Side-chain substitutions in a nanobody against an XRE family transcriptional regulator

Target, an XRE family transcriptional regulator from Chloroflexota, or possibly one domain of it: MNSHLRILIAQKELRERRRLSVRVIAEESGASRSAIERLMNNTIREVPLDDLARLCVWLDCQPGDILRLEPLPEEPAR

Starting nanobody (VHH): EVQLVESGGGVVQPGGSLRLSCAASGFTFSYLPMYWYRQAAGIERELIASINSSGHIYYVDSVKGRFTISRDNSENTMYLQMNSLRAEDTGLYYCAARDTRVGLPEIELYWGQGTLVTVSS

The two are predicted to dock like this:
Amino acid sequence: MNSHLRILIAQKELRERRRLSVRVIAEESGASRSAIERLMNNTIREVPLDDLARLCVWLDCQPGDILRLEPLPEEPAR
Amino acid sequence: EVQLVESGGGVVQPGGSLRLSCAASGFTFSYLPMYWYRQAAGIERELIASINSSGHIYYVDSVKGRFTISRDNSENTMYLQMNSLRAEDTGLYYCAARDTRVGLPEIELYWGQGTLVTVSS
Repeated sequence: MNSHLRILIAQKELRERRRLSVRVIAEESGASRSAIERLMNNTIREVPLDDLARLCVWLDCQPGDILRLEPLPEEPAR
Repeated sequence: EVQLVESGGGVVQPGGSLRLSCAASGFTFSYLPMYWYRQAAGIERELIASINSSGHIYYVDSVKGRFTISRDNSENTMYLQMNSLRAEDTGLYYCAARDTRVGLPEIELYWGQGTLVTVSS
């Protein structure tokens, strides 16, 4: 499972011609700064459902647009 | 397929008010994020306000407290109430909508033709 939040934020920045720092994302969406940082860095193993919901509402997306189920890592025989 | 038509522009004195409308067709209005941009002479279009499908609103600092974005889903219309107008608010005002069905790396907006607002000093 990977986070695509960085991609969605970049698209919003281009569309709106402005920068969206973690602080601005937190202020506008109401999601916690910690959850945003971990989703931006793709280091999250859990996310509060409320933070995810606030981001989805703010971005006009579904949870599956942020949390993408990627193919499992290649078999050990890589 | 998506069409946006602005109206409500005109000439006003400083301190005056105008209400812009953006009528939308060719999509389900309540599910698309919508925007107001303005373009002064010799300047690129700039975002001034937005409203998403859930009602989240953003304003640039220069219009906060003076402009109000809203929409009426039953009329497929977005509005911009502009109060306390200043000479620097003069420009061509565009509405835009995001097509949320396009792929992640692609940014695409549908644009109206614009409506002119002139604030005469």

The site was largely helical. One stretch of the target placed hydrophobic Ile7 and Leu8 ahead of Gln11, Lys12, Arg15, Glu16, Arg17 and Arg18. Another ran from Val57, Trp58 and Leu59, through a loop bearing Asp60 and Cys61, to Gly64, Asp65 and Arg68. Numbering is sequential along each chain and follows no antibody scheme.

All structures and binding effects described here were computed, and none was measured experimentally. Each variant was made from, and compared with, the best design so far, called the baseline. The first baseline was the starting nanobody, which could not be placed reliably on the target.

1. Leu109 to Phe enlarged a hydrophobic residue in the binder's CDR3, whose contacts were undefined. The variant underperformed in silico and was dropped. Its placement was also uncertain, so no contact could explain the result.

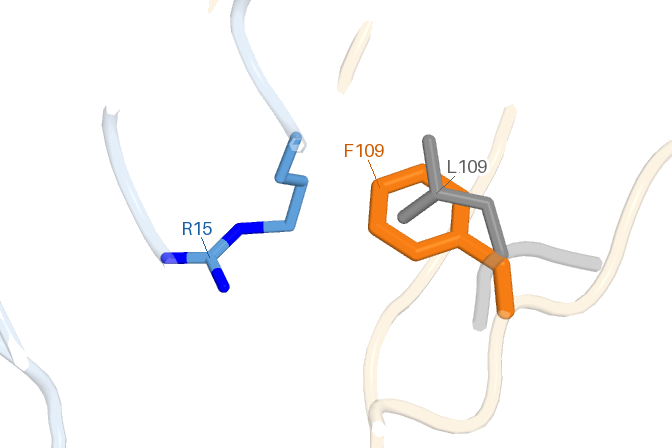
Leu109 to Phe near target Arg15, with the old side chain gray, the new one orange and the target residue blue. These views use one predicted model apiece and draw its polar contacts as dashes; the discussion ignores those that don't recur across predictions.

2. Arg98 to Asp reversed a charge in CDR3, again at a residue with no assignable partners. Computed binding went down, and arginine stayed. Without a dependable complex for either design, the cause remained open.

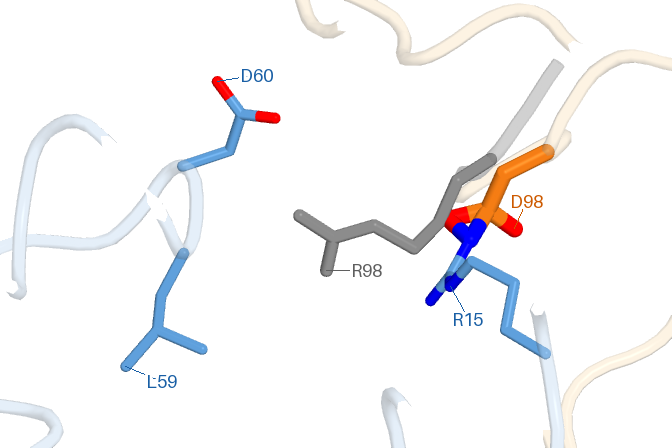
Arg98 to Asp, with target Arg15, Leu59 and Asp60.

3. Ile107 to Trp put a bulky aromatic ring at another CDR3 position of unknown contacts. This variant scored below the baseline. It had no settled orientation on the target from which to draw a reason.

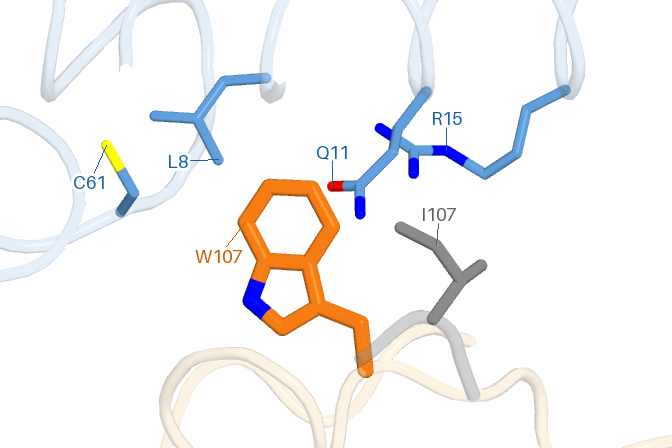
Ile107 to Trp near target Leu8, Gln11, Arg15 and Cys61, with the old binder overlaid on the new pose.

4. Asn52 to Tyr and His56 to Lys were made together in CDR2, where neither original residue had defined contacts. The pair was predicted to impair binding and was discarded. The complex remained unresolved, and the two effects could not be separated.

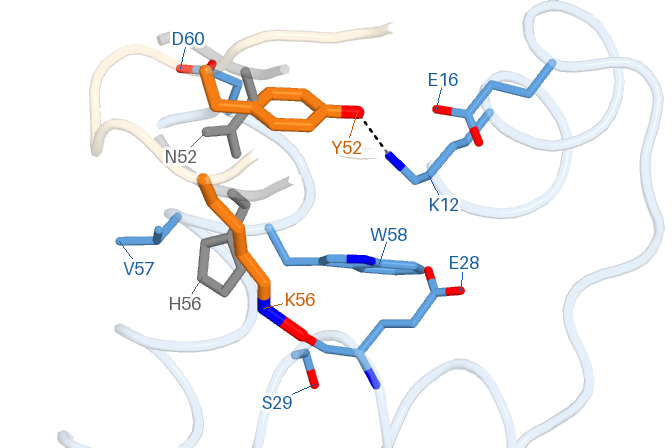
Asn52 to Tyr and His56 to Lys, with target residues including Glu28, Val57, Trp58 and Asp60.

5. Gly103 to Arg added a long cationic side chain to CDR3, replacing a residue with no established partner. Computed binding went up sharply, and the variant became the baseline. The nanobody now had a well-defined placement, in which Arg103 packed against target Asp65, formed a salt bridge with it and hydrogen-bonded to the backbone of target Gly64. These interactions probably anchored the loop, outweighing the nearby positive charge of target Arg68.

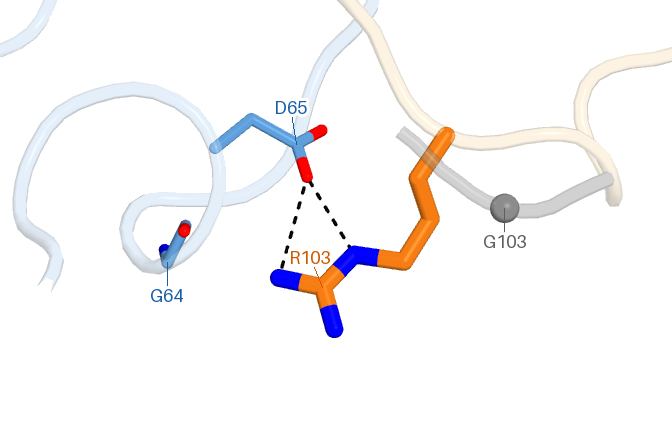
Gly103 to Arg beside target Gly64 and Asp65, with the old binder overlaid on the new pose.

6. Pro33 to Tyr in CDR1 was combined with Ser54 to Tyr in CDR2. The proline had rested against target Asp60, while the serine only grazed target Val57. The variant outperformed the baseline in silico, and both substitutions were carried forward. Tyr33 kept the Asp60 contact and hydrogen-bonded to target Lys12, while Tyr54 lay against Val57 and Asp60. Elsewhere, binder Glu44 replaced Glu46 in a salt bridge to target Arg17, and binder Asn52 and Tyr58 each lost a hydrogen bond. The rings plausibly covered the surface more fully, though neither could be credited alone.

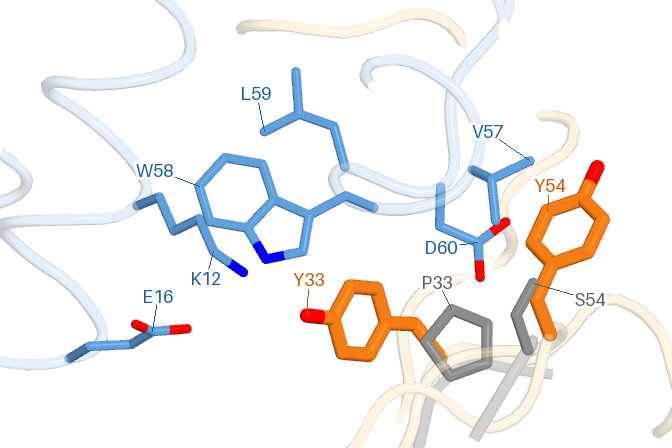
Pro33 to Tyr and Ser54 to Tyr, with target residues including Lys12, Val57 and Asp60.

7. Asn52 to Leu removed a CDR2 amide that hydrogen-bonded to the backbone of target Val57 and Trp58 and touched Asp60. The substitution was predicted to diminish binding greatly, and the binder could no longer be positioned with confidence. Leucine is similar in size but its side chain cannot form hydrogen bonds, suggesting that polarity mattered here.

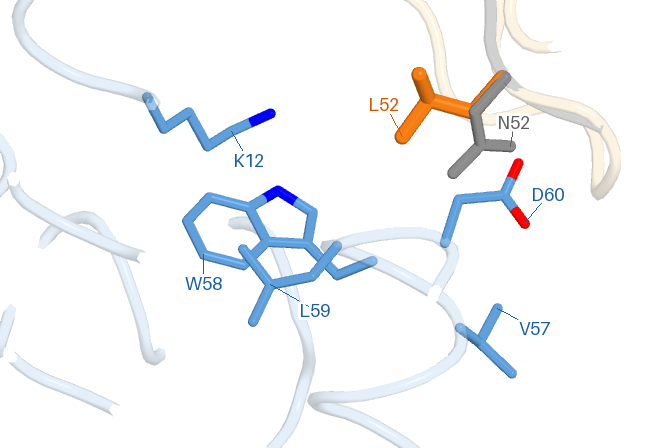
Asn52 to Leu, overlaid on the earlier pose, near target Val57, Trp58 and Asp60.

8. Tyr33 to Lys replaced the CDR1 ring that bonded to target Lys12 and leaned on Asp60. The variant scored far below the baseline. Lys33 formed salt bridges with target Glu16 and Asp60 but sat close to Lys12, and binder Ser53 lost its hydrogen bonds to Asp60, as Tyr54 did its packing there. Repulsion and the disturbance of CDR2 probably cost more than the salt bridges returned.

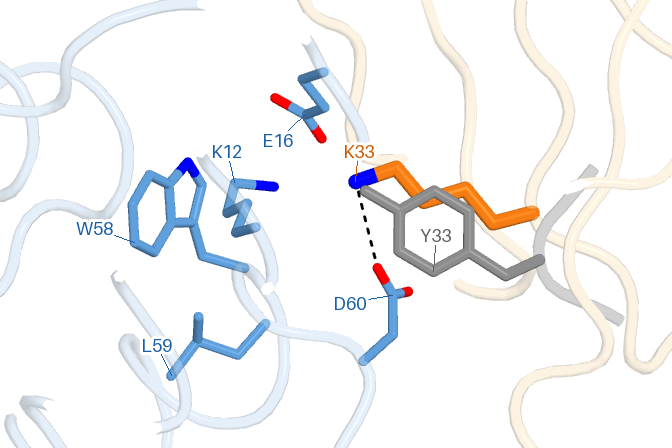
Tyr33 to Lys among target Lys12, Glu16 and Asp60.

9. Arg98 to Leu took away a CDR3 side chain that hydrogen-bonded to the backbone of target Leu59 and Asp60. Computed binding went down. Leu98 packed against target Arg15 instead, while binder Arg103 lost its bond to target Gly64 and binder Leu104 left target Leu8. The arginine's bonds may therefore have helped to seat the rest of the loop.

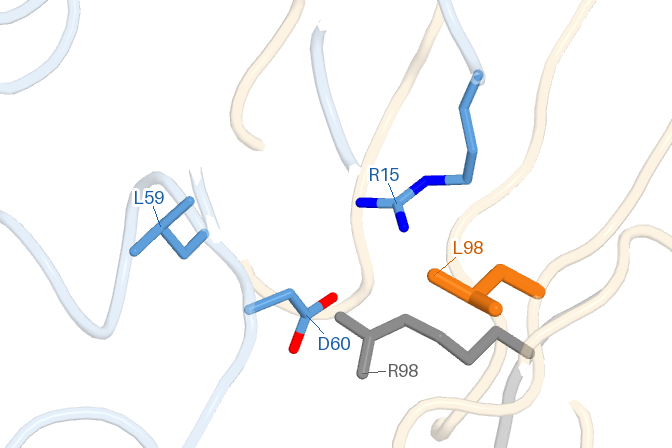
Arg98 to Leu, with target Arg15, Leu59 and Asp60.

10. Leu109 to Tyr altered a CDR3 residue lying against target Arg15. Predicted binding was essentially unchanged, and leucine was retained. Tyrosine made the same contact, although a few interactions elsewhere disappeared, including that of binder Pro105 with target Ile7. The larger ring apparently offered no net advantage.

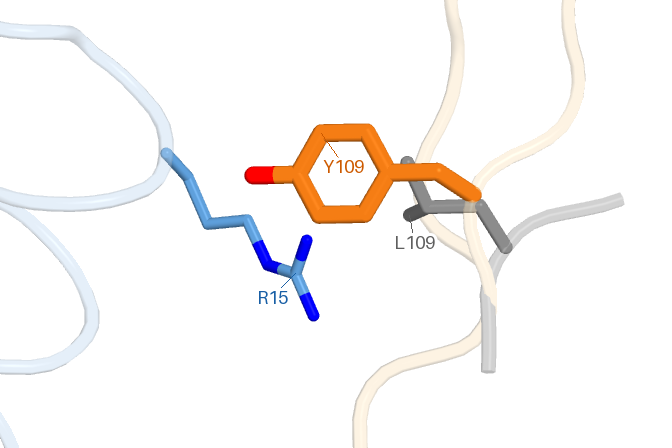
Leu109 to Tyr beside target Arg15.

11. Tyr58 to Glu exchanged a CDR2 ring, packed against target Glu16 and Arg18, for an acid. The variant underperformed the baseline in silico. Glu58 lay against target Glu28 instead, so lost aromatic packing and repulsion between the carboxylates were both likely causes.

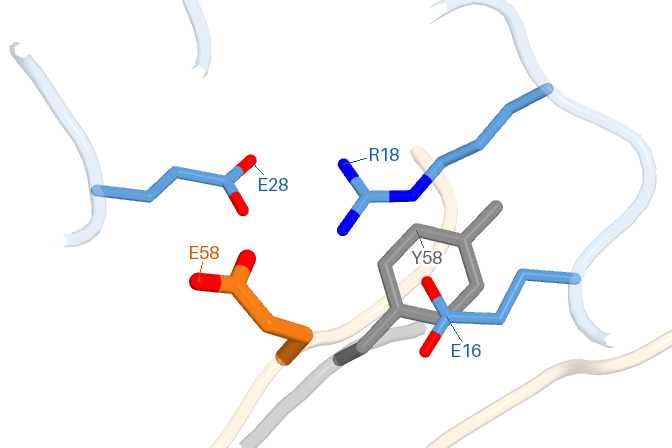
Tyr58 to Glu, with target Glu16, Arg18 and Glu28.

12. Ser53 to Arg lengthened a CDR2 residue that hydrogen-bonded to target Asp60 through both backbone and hydroxyl. This was predicted to impair binding. Arg53 preserved the backbone bond and added packing and a salt bridge with Asp60. A short hydroxyl bond may have suited the position better than an ion pair requiring a flexible side chain to be held still.

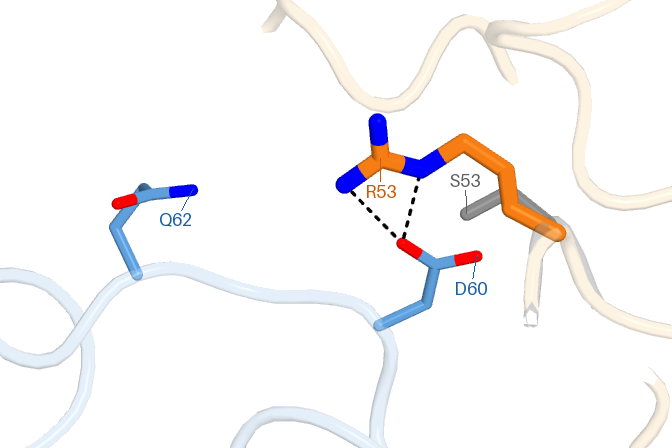
Ser53 to Arg near target Asp60 and Gln62.

13. Arg98 to Asn shortened the CDR3 side chain that reached the backbone of target Leu59 and Asp60. Computed binding fell steeply. Asn98 merely brushed target Arg15, and binder Arg103 lost both its hydrogen bond to target Gly64 and its salt bridge to Asp65. Asparagine seemed too short to replace arginine and lacked the packing that may have softened the loss with leucine.

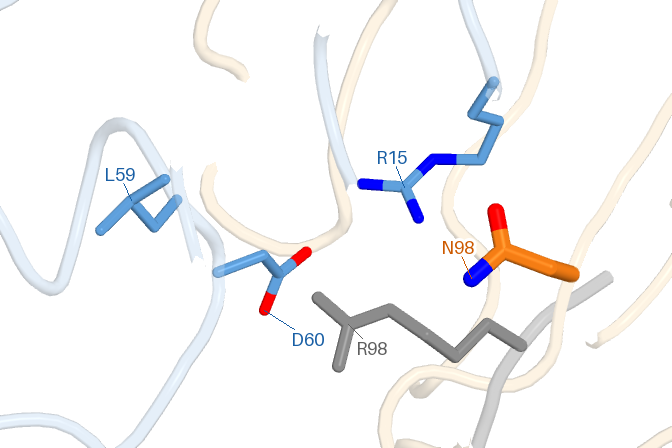
Arg98 to Asn, with target Arg15, Leu59 and Asp60.

14. Asn52 to Tyr, now made alone, replaced the CDR2 amide bonded to the backbone of target Val57 and Trp58. The variant scored far below the baseline and yielded no reliable complex. The ring was probably too large to put its hydroxyl where the amide had been.

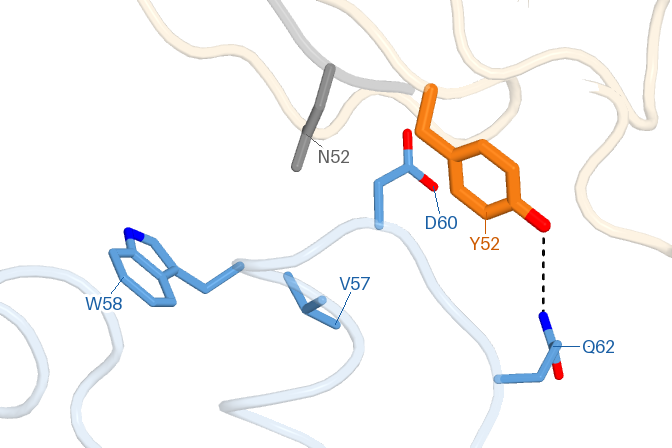
Asn52 to Tyr near target Val57, Trp58, Asp60 and Gln62.

15. Ser53 to Trp and Arg98 to Leu changed two binder residues that hydrogen-bonded to target Asp60, the arginine also reaching Leu59. Together they were predicted to diminish binding severely, and the placement became uncertain. Leu98 alone had been less damaging, which suggested an added cost from tryptophan's bulk or the missing hydroxyl.

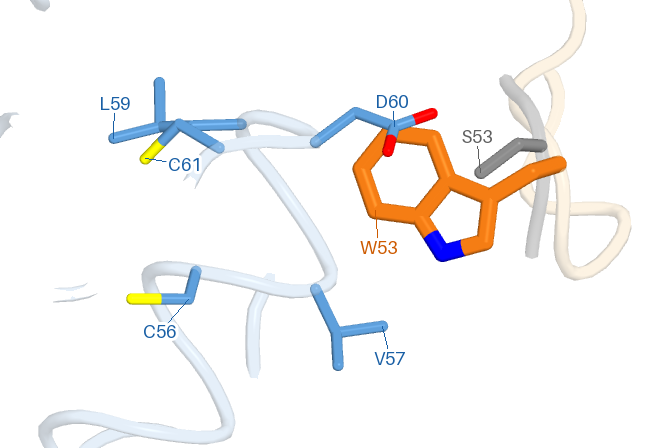
Ser53 to Trp, overlaid on the earlier pose, near target Val57, Leu59 and Asp60.

16. Tyr33 to Arg and Tyr58 to Arg replaced two binder rings, the first contacting target Lys12 and Asp60, the second target Glu16 and Arg18. The variant underperformed by a wide margin in silico, and its contacts could not be assigned. New positive charges near Lys12 and Arg18 may have been unfavorable, as Lys33 had suggested for the former, but neither substitution was isolated.

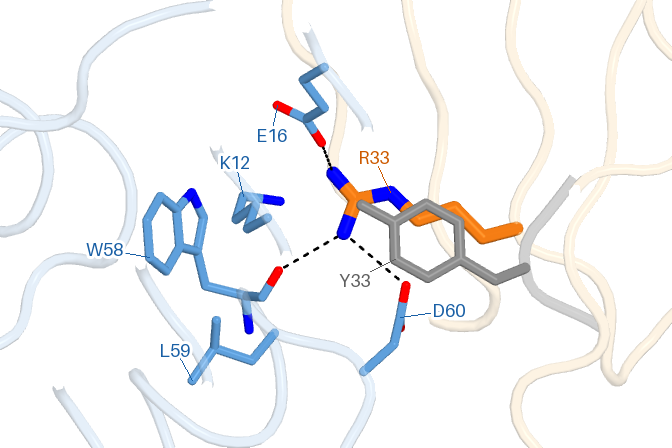
Tyr33 to Arg among target Lys12, Glu16 and Asp60.

17. Ile107 to Ala trimmed a CDR3 side chain in only marginal contact with target Gln11 and Arg15. The substitution was predicted to boost binding and entered the baseline. The Ala107 backbone hydrogen-bonded to Arg15, and binder Glu44 gained packing against target Arg17, although binder Tyr35 and His56 lost packing against target Arg15 and Trp58, respectively. A small side chain may have let the backbone approach, consistent with the earlier result for tryptophan.

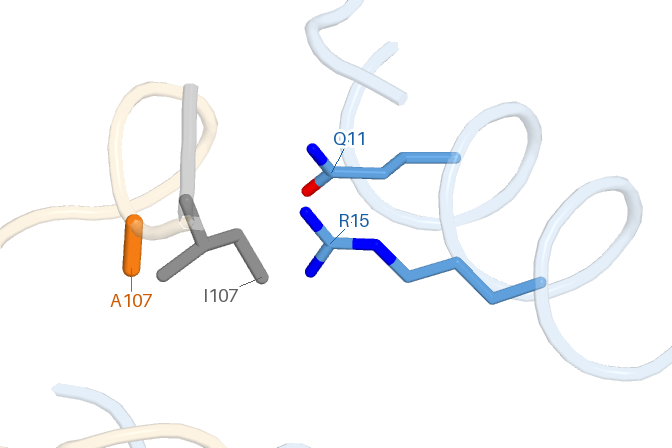
Ile107 to Ala beside target Gln11 and Arg15.

18. Asn52 to Glu introduced an acid where the CDR2 amide now bonded to the backbone of target Val57 and rested against Asp60. Computed binding went down sharply, and no trustworthy placement remained. A carboxylate cannot donate a hydrogen bond to a backbone carbonyl and would probably be repelled by Asp60.

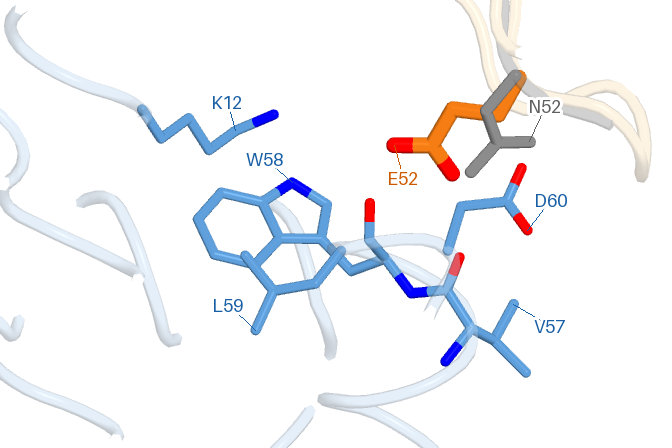
Asn52 to Glu, overlaid on the earlier pose, near target Val57, Trp58 and Asp60.

The best design was variant 17, which carried Pro33 to Tyr, Ser54 to Tyr, Gly103 to Arg and Ile107 to Ala. It scored far above the starting nanobody, and its interface was predicted with confidence.

Final sequence: EVQLVESGGGVVQPGGSLRLSCAASGFTFSYLYMYWYRQAAGIERELIASINSYGHIYYVDSVKGRFTISRDNSENTMYLQMNSLRAEDTGLYYCAARDTRVRLPEAELYWGQGTLVTVSS

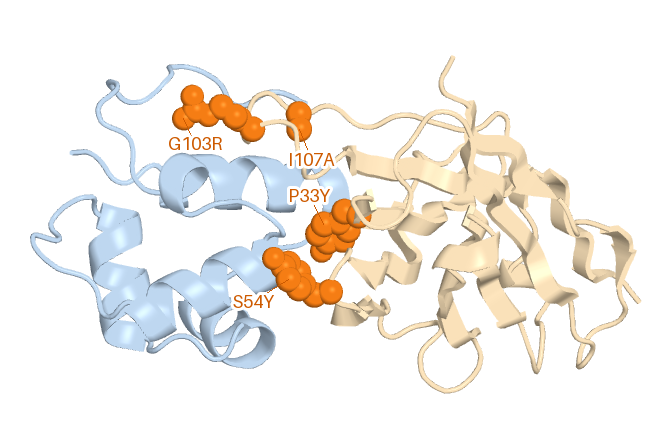
The final complex, with the target pale blue, the binder pale orange and side chains that differ from the start as orange spheres.

Overall, the predictions favored a binder that surrounded target Asp60 and also engaged Asp65. Around Asp60, they preferred a compact amide at binder position 52, a small hydroxyl at 53, an arginine long enough to reach the target backbone at 98, and tyrosines at 33 and 54, introduced as a pair. At Asp65, they favored arginine at binder position 103. A small residue suited position 107, and tyrosine suited 58. In the final model, binder Leu104 and Pro105 also covered target Leu8, while binder Glu44 and Glu106 paired with target Arg17 and Arg68, although these positions were never varied.

The predictions disfavored every replacement tried for binder Asn52, shorter side chains at 98, bulk at 53 or 107, and an acid at 58, and they showed no gain from aromatic rings at 109. They also argued against adding positive charge at 33 or 53 simply because target Asp60 lay nearby, since salt bridges gained at the expense of existing hydrogen bonds came with weaker computed binding.